A phenylalanine near the target's N terminus lay between two helices of the binder and touched both. The target was a bacterial four-helix bundle protein, and the binder a 71-residue miniprotein that met it mainly through helices 1 and 3. All structures here were predicted, and each effect on binding was judged from a model's assessment of the interface, not measured.

Target sequence: MPNSVSNFDFAEEFRQRTKTFALRIMKLADQLPTEPSCHVAGMQILRAGTSVAANYRAACRARSEREFNAKLHIALEEADKAVLWLELLNEGGHLPFGKLDDLLTEAREPLRPSSGKQKRPPRRN

Starting binder, the first current lead: MSEEEREYRERIYDVYNEISALEDPSEEELEEILRKLKEIRRDFRGNPRAQNMINFLLLILKHYYGVESDV

This is the structural model for those sequences.
Amino acid sequence: MPNSVSNFDFAEEFRQRTKTFALRIMKLADQLPTEPSCHVAGMQILRAGTSVAANYRAACRARSEREFNAKLHIALEEADKAVLWLELLNEGGHLPFGKLDDLLTEAREPLRPSSGKQKRPPRRN
Amino acid sequence: MSEEEREYRERIYDVYNEISALEDPSEEELEEILRKLKEIRRDFRGNPRAQNMINFLLLILKHYYGVESDV
């Protein structure tokens, strides 16, 4: 194969991470109960959670520093909105206990650098 | 990959790893990281990709840790 350059770029890592987050949000939304509160929260979570990934990807394509900063700022704000709706779903009592824990943890910091620590065994619940 | 690209990546990734290891950082720890980022930003002022990587980390510090900066 011709030149294969392994570019280690944390911006690329977050492109994949935010996409994975958006996919997890989409999966959750498709599994929500049919109550009106879950429907409203599901629509809001879909909008906010997929917008994180979309705006981060737009930041990666930015043609100026100002555009980069603006798009990244929007991605961070959309993550904050997703946290609100996930908390409302979690506290609304329509989902099994603990179902949203991992997704909430990610939603609070989807763009925070991580060290890639070893996986820990799952805890109870 | 150019020598300049390798150099700014190494320096920026060192700071990235420092941020990833933070646990309840003190104001002094955060100010030290901020100083490092500003130094790299200055050293690579003419390189838009380096600037974007630095601005990403500055925005992270501002958003998650409350560190004030010009981004």

## Step 1: I19Q + L22E + Y64Q

Binder I19 touched target P113, and the L22 backbone hydrogen-bonded to target R112. Binder Y64 lay against target L76, E109, L111 and R112 and hydrogen-bonded to the L111 backbone. With all three replaced, computed binding went down sharply, and the binder could not be placed reliably. Lost nonpolar surface was a plausible cause, though no single edit could be blamed.

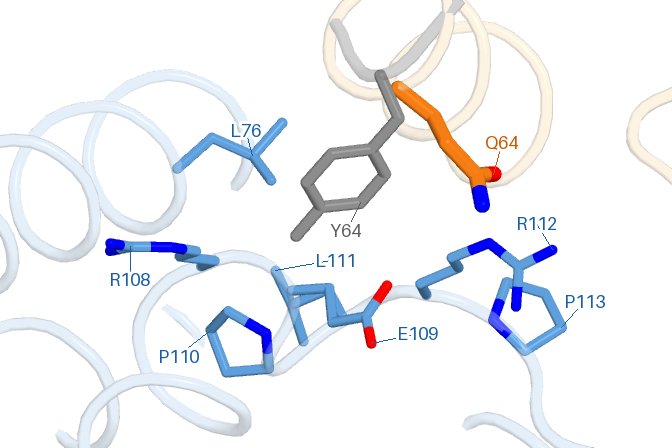
Y64Q overlaid on the earlier pose near target L76, L111 and R112, with the old side chain gray, the new one orange and target residues blue. Throughout, dashed lines are the polar contacts of just the one model drawn; the description keeps to bonds found in a majority of the models.

## Step 2: Y13K

Binder Y13 touched target F8, D9 and F10, hydrogen-bonding to the backbones of D9 and F10. Computed binding went up with lysine, and this became the current lead. K13 retained only the F8 contact, but binder Y16 and M53 now reached F8 too. Removing the ring may have let that target loop settle closer to them.

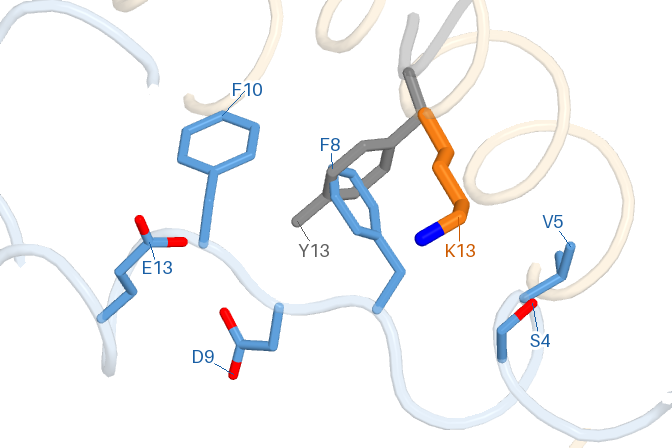
Y13K beside target F8, D9 and F10.

## Step 3: K13W + Y16L + Y64V

Binder K13 touched target F8, while Y16 contacted target F8, F10, F14 and P113 and hydrogen-bonded to E13. Y64 held the patch around target L111. The result was a large fall in computed binding, with no dependable model of the complex. Losing both tyrosines probably mattered, although the bulky tryptophan could have contributed.

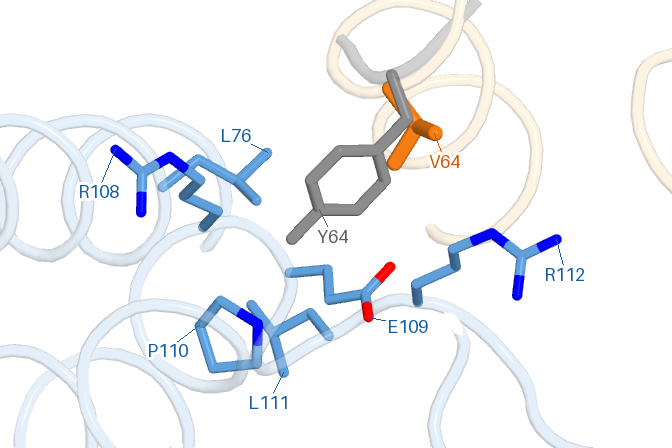
Y64V overlaid on the earlier pose near target L76, L111 and R112.

## Step 4: Y16W + R49P + L57I

Binder Y16 sat among target F8, F10, F14 and P113, L57 touched target F10, and R49 had no lasting partner. Computed binding went down steeply. W16 kept those nonpolar neighbours but lacked the hydrogen bond to target E13, and I57 only grazed F10. Either loss might have been responsible, as might distortion of helix 3 by proline.

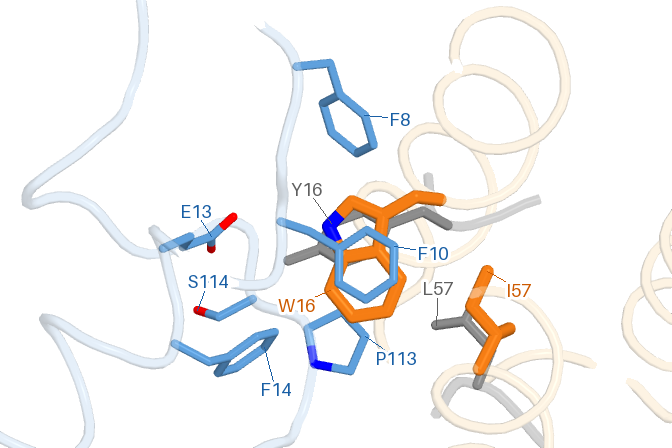
Y16W + L57I among target F8, F10, F14 and P113.

## Step 5: I60T

Binder I60 rested against target L111 and P113. Threonine sent computed binding up and joined Y13K in the current lead. T60 touched only L111, so the contacts did not explain the gain. A smaller, more polar side chain may have fitted more easily beside this target loop.

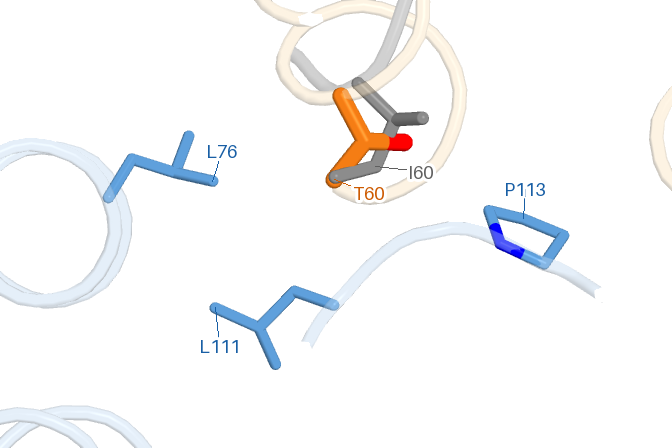
I60T near target L76, L111 and P113.

## Step 6: S20K

Binder S20 touched target S114 and S115 and hydrogen-bonded to the S114 backbone. Computed binding held steady with lysine, so serine stayed. K20 lay along target P113 and S114 without that bond, perhaps an even trade.

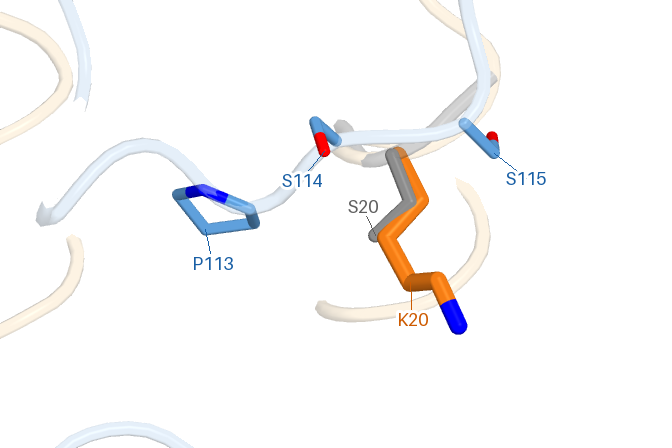
S20K beside target P113, S114 and S115.

## Step 7: R9A + K13Y + Y16L

Binder R9 hydrogen-bonded to the backbone of target F8, K13 touched target V5 and F8, and Y16 met the target's phenylalanine cluster. Computed binding dropped far below that of the current lead, and no trustworthy placement emerged. Y16L had also appeared in step 3, suggesting that leucine could not replace the ring, but it was never tested alone.

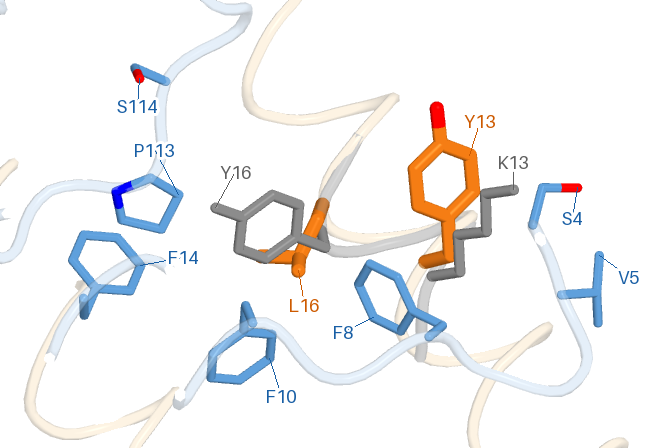
K13Y + Y16L overlaid on the earlier pose near target F8, F10 and F14.

## Step 8: E10P

Binder E10, in helix 1, touched target V5. Proline left computed binding essentially unchanged and was not adopted. It still touched V5. Although proline often disrupts helices, this peripheral position apparently tolerated it.

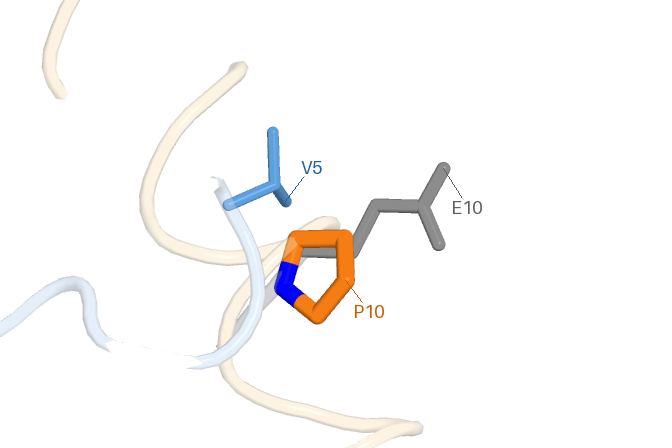
E10P next to target V5.

## Step 9: F56H

Binder F56 sat in a pocket of target F10, F14, Y56, F68, L72 and L111. With histidine, computed binding stayed level, and the current lead stood. The new ring kept those neighbours and hydrogen-bonded to the L111 backbone, which may have offset the cost of burying a more polar group.

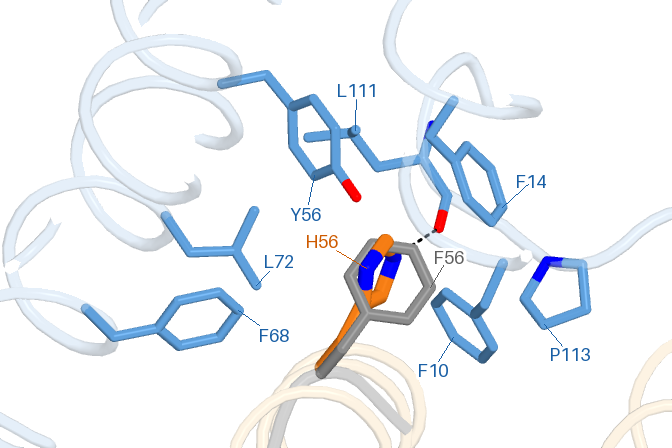
F56H among target F10, F14, F68 and L111.

## Step 10: F56Y

Tyrosine next replaced binder F56 in the same largely aromatic pocket. Computed binding hardly moved, and phenylalanine was retained. Like histidine, tyrosine preserved the contacts and hydrogen-bonded to the backbone of target L111. The pocket seemed to accept several kinds of flat ring.

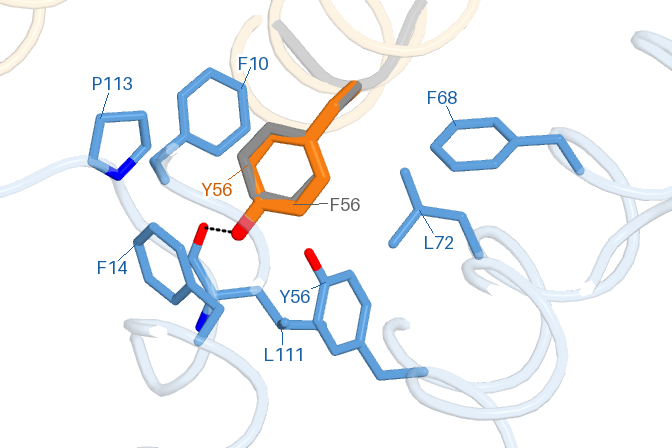
F56Y among target F10, Y56, F68 and L111.

## Step 11: S26E + N55V + F56R

Binder S26 had no stable target contact, and F56 filled the pocket. N55 touched target E65, F68 and N69, hydrogen-bonding to E65 and N69. Together the edits drove computed binding far down. V55 lost those bonds, and binder H63 lost its bond to target D80. R56 hydrogen-bonded to target Y56 and the F10 backbone but left L111. Burying a charge was probably costly, though that effect was not isolated.

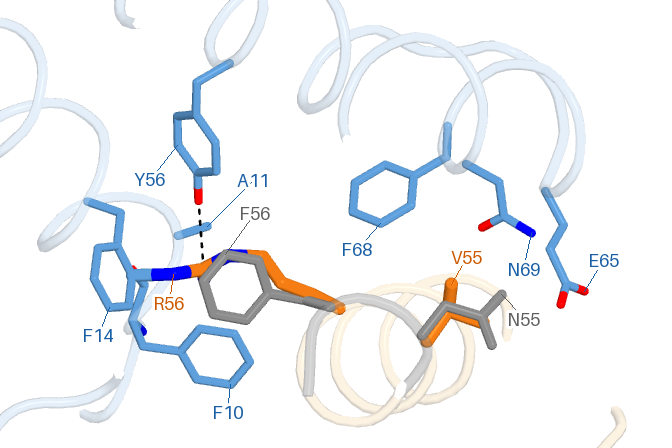
N55V + F56R near target F10, Y56, E65 and N69.

## Step 12: K13R + N55I + Y64F

Binder K13 touched target V5 and F8, N55 hydrogen-bonded to target E65 and N69, and Y64 to the target's L111 backbone. Computed binding went down by a wide margin. R13 reached target N3, while I55 and F64 kept their neighbours but formed no hydrogen bonds with them. Those missing bonds were a likely, though unproven, cause.

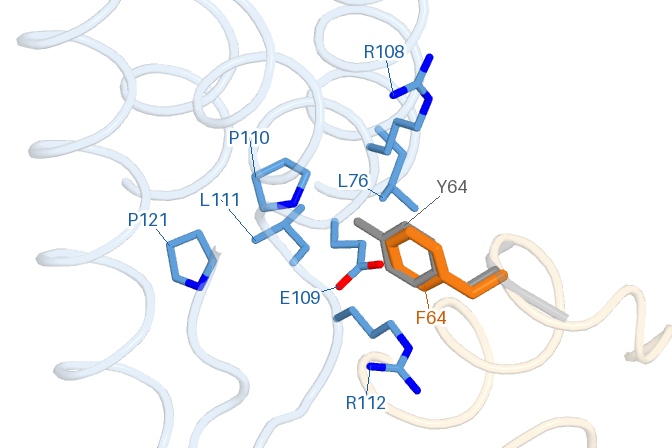
Y64F beside target L76, E109, L111 and R112.

## Step 13: M1R

The binder's first residue, M1, touched target S6. Arginine made no appreciable difference to computed binding and was set aside. R1 found no steady partner, and a salt bridge from binder R41 to target E65 disappeared, suggesting that neither interaction mattered much.

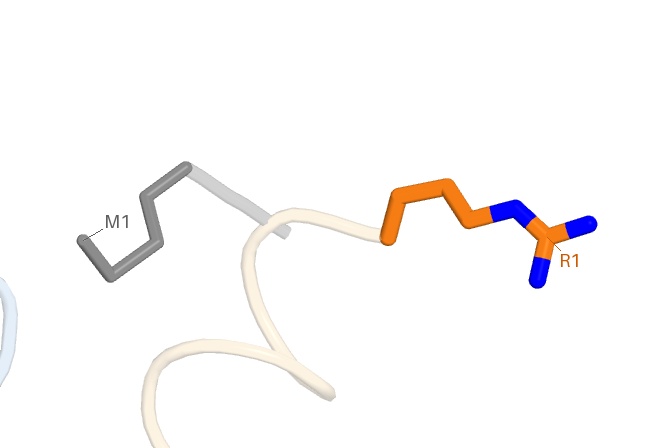
M1R with the old binder overlaid on the new pose and no target residue near enough to draw.

## Step 14: P48L + N55H + L59I

Along helix 3, binder P48 had no regular partner, N55 met target E65, F68 and N69, and L59 touched target N69 and L72. Computed binding went up, and all three edits entered the current lead. L48 reached target R63, S64 and E65, H55 kept the hydrogen bond to N69, and I59 added target H73. Broader coverage probably helped, but the credit belonged to the set.

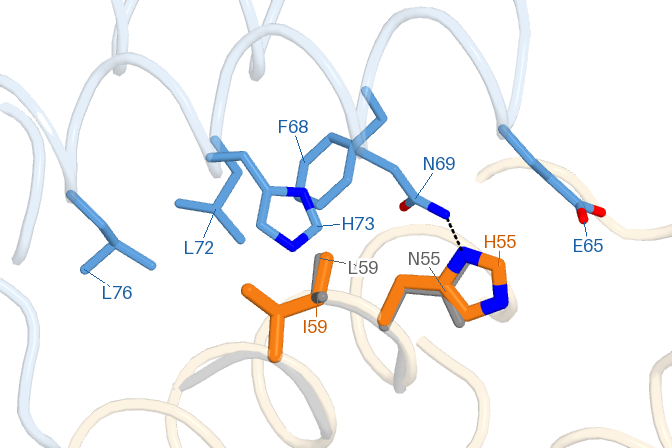
N55H + L59I against target E65, F68, N69, L72 and H73.

## Step 15: N52V

Binder N52 leaned on target F68. Computed binding was much the same with valine, which was not carried forward. V52 also touched F68, while binder H55 lost contact with target E65. Extra hydrophobicity here seemed to offer no net benefit.

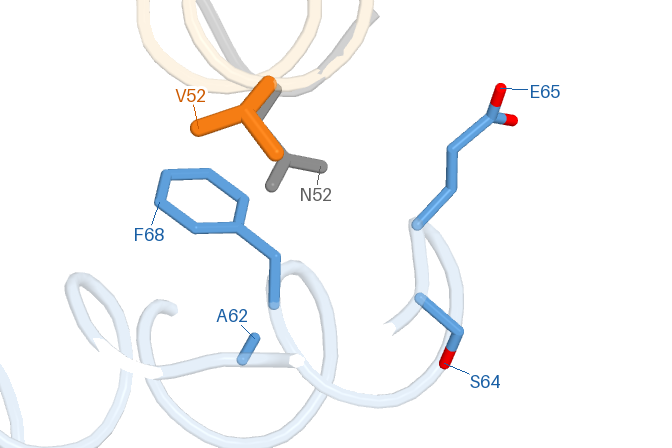
N52V near target E65 and F68.

## Step 16: Y64N

Binder Y64 covered target L76, E109, L111 and R112 and hydrogen-bonded to the L111 backbone. Asparagine brought computed binding down, so tyrosine remained. N64 touched only E109, presumably being too short to span the patch. This single edit tied a loss directly to position 64, as the earlier combinations could not.

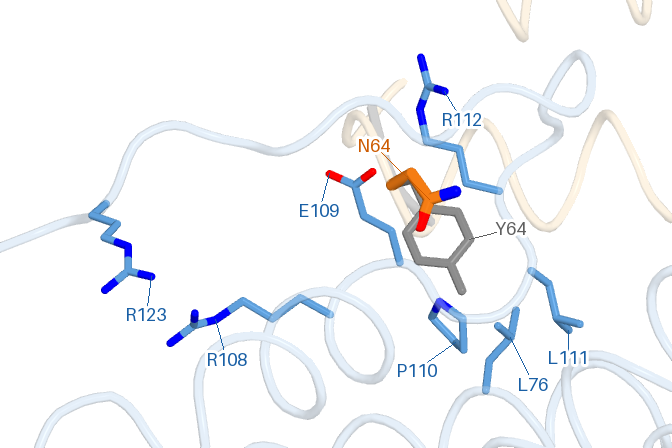
Y64N beside target L76, E109, L111 and R112.

## Step 17: S20L

Binder S20 touched target S114 and S115, now with a hydrogen bond between its backbone and that of S115. No real change in computed binding followed, and the edit was dropped. L20 met target P113 and S114, as lysine had, suggesting a permissive position.

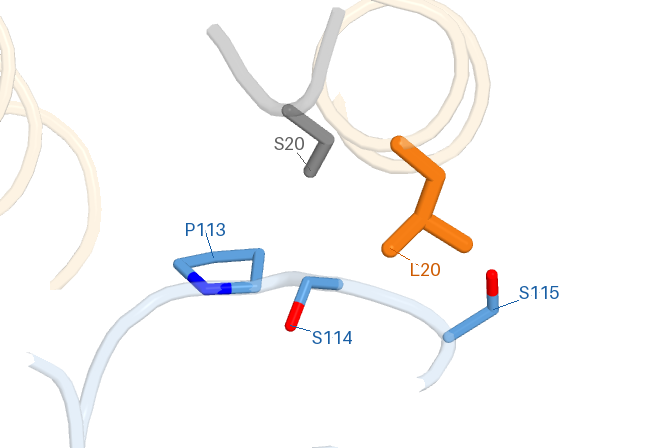
S20L beside target P113, S114 and S115.

## Step 18: Q51R

Binder Q51 rested on target E65. Computed binding remained about level with arginine, leaving the current lead in place. R51 formed a salt bridge with E65, but such pairs often barely repay the cost of shedding water, which may explain the result.

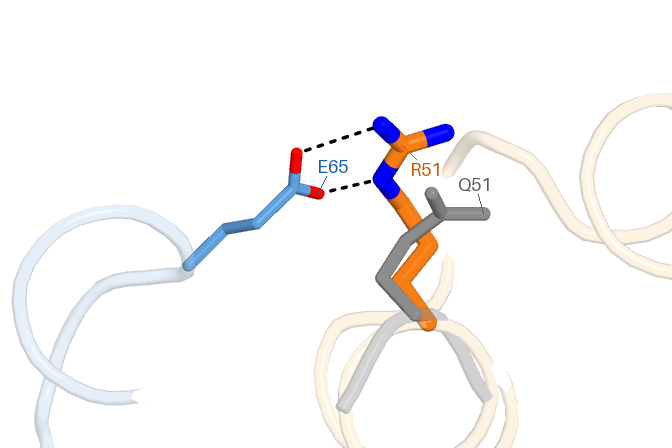
Q51R next to target E65.

## The final design

The best design carried Y13K + P48L + N55H + L59I + I60T. Its computed binding was far above that of the start, and its interface was predicted with confidence.

Final binder: MSEEEREYRERIKDVYNEISALEDPSEEELEEILRKLKEIRRDFRGNLRAQNMIHFLLITLKHYYGVESDV

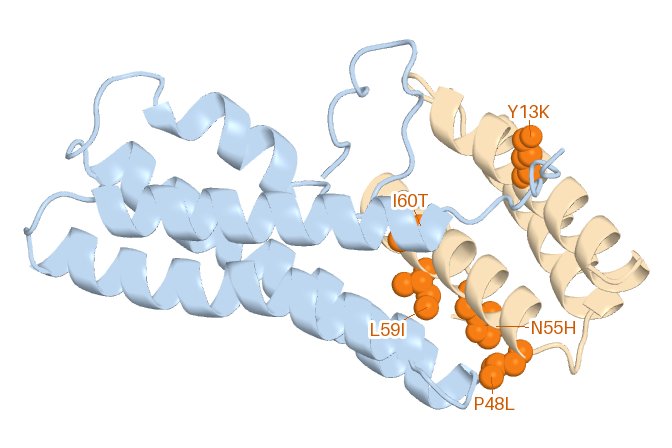
The final complex, with the target pale blue, the binder pale orange and side chains that differ from the start as orange spheres.

The predictions favored a binder with aromatic side chains at three positions: tyrosine at 16 against target F8, F10 and F14, a ring at 56 (phenylalanine, tyrosine or histidine) in the pocket, and tyrosine at 64 reaching the target's L111 backbone. The case for Y16 rested on its contacts and on combined edits. Lysine was preferred to tyrosine at binder position 13, and threonine to isoleucine at 60. L48, H55 and I59 were favored as a group that preserved the hydrogen bond to target N69.

The changes to avoid were shortening binder Y64 and, on evidence from combinations only, removing its hydroxyl, replacing Y16, burying arginine at 56 or making 55 purely nonpolar. The substitutions tried at binder positions 1, 10, 20, 51 and 52 left predicted binding about where it was, even when they added a salt bridge.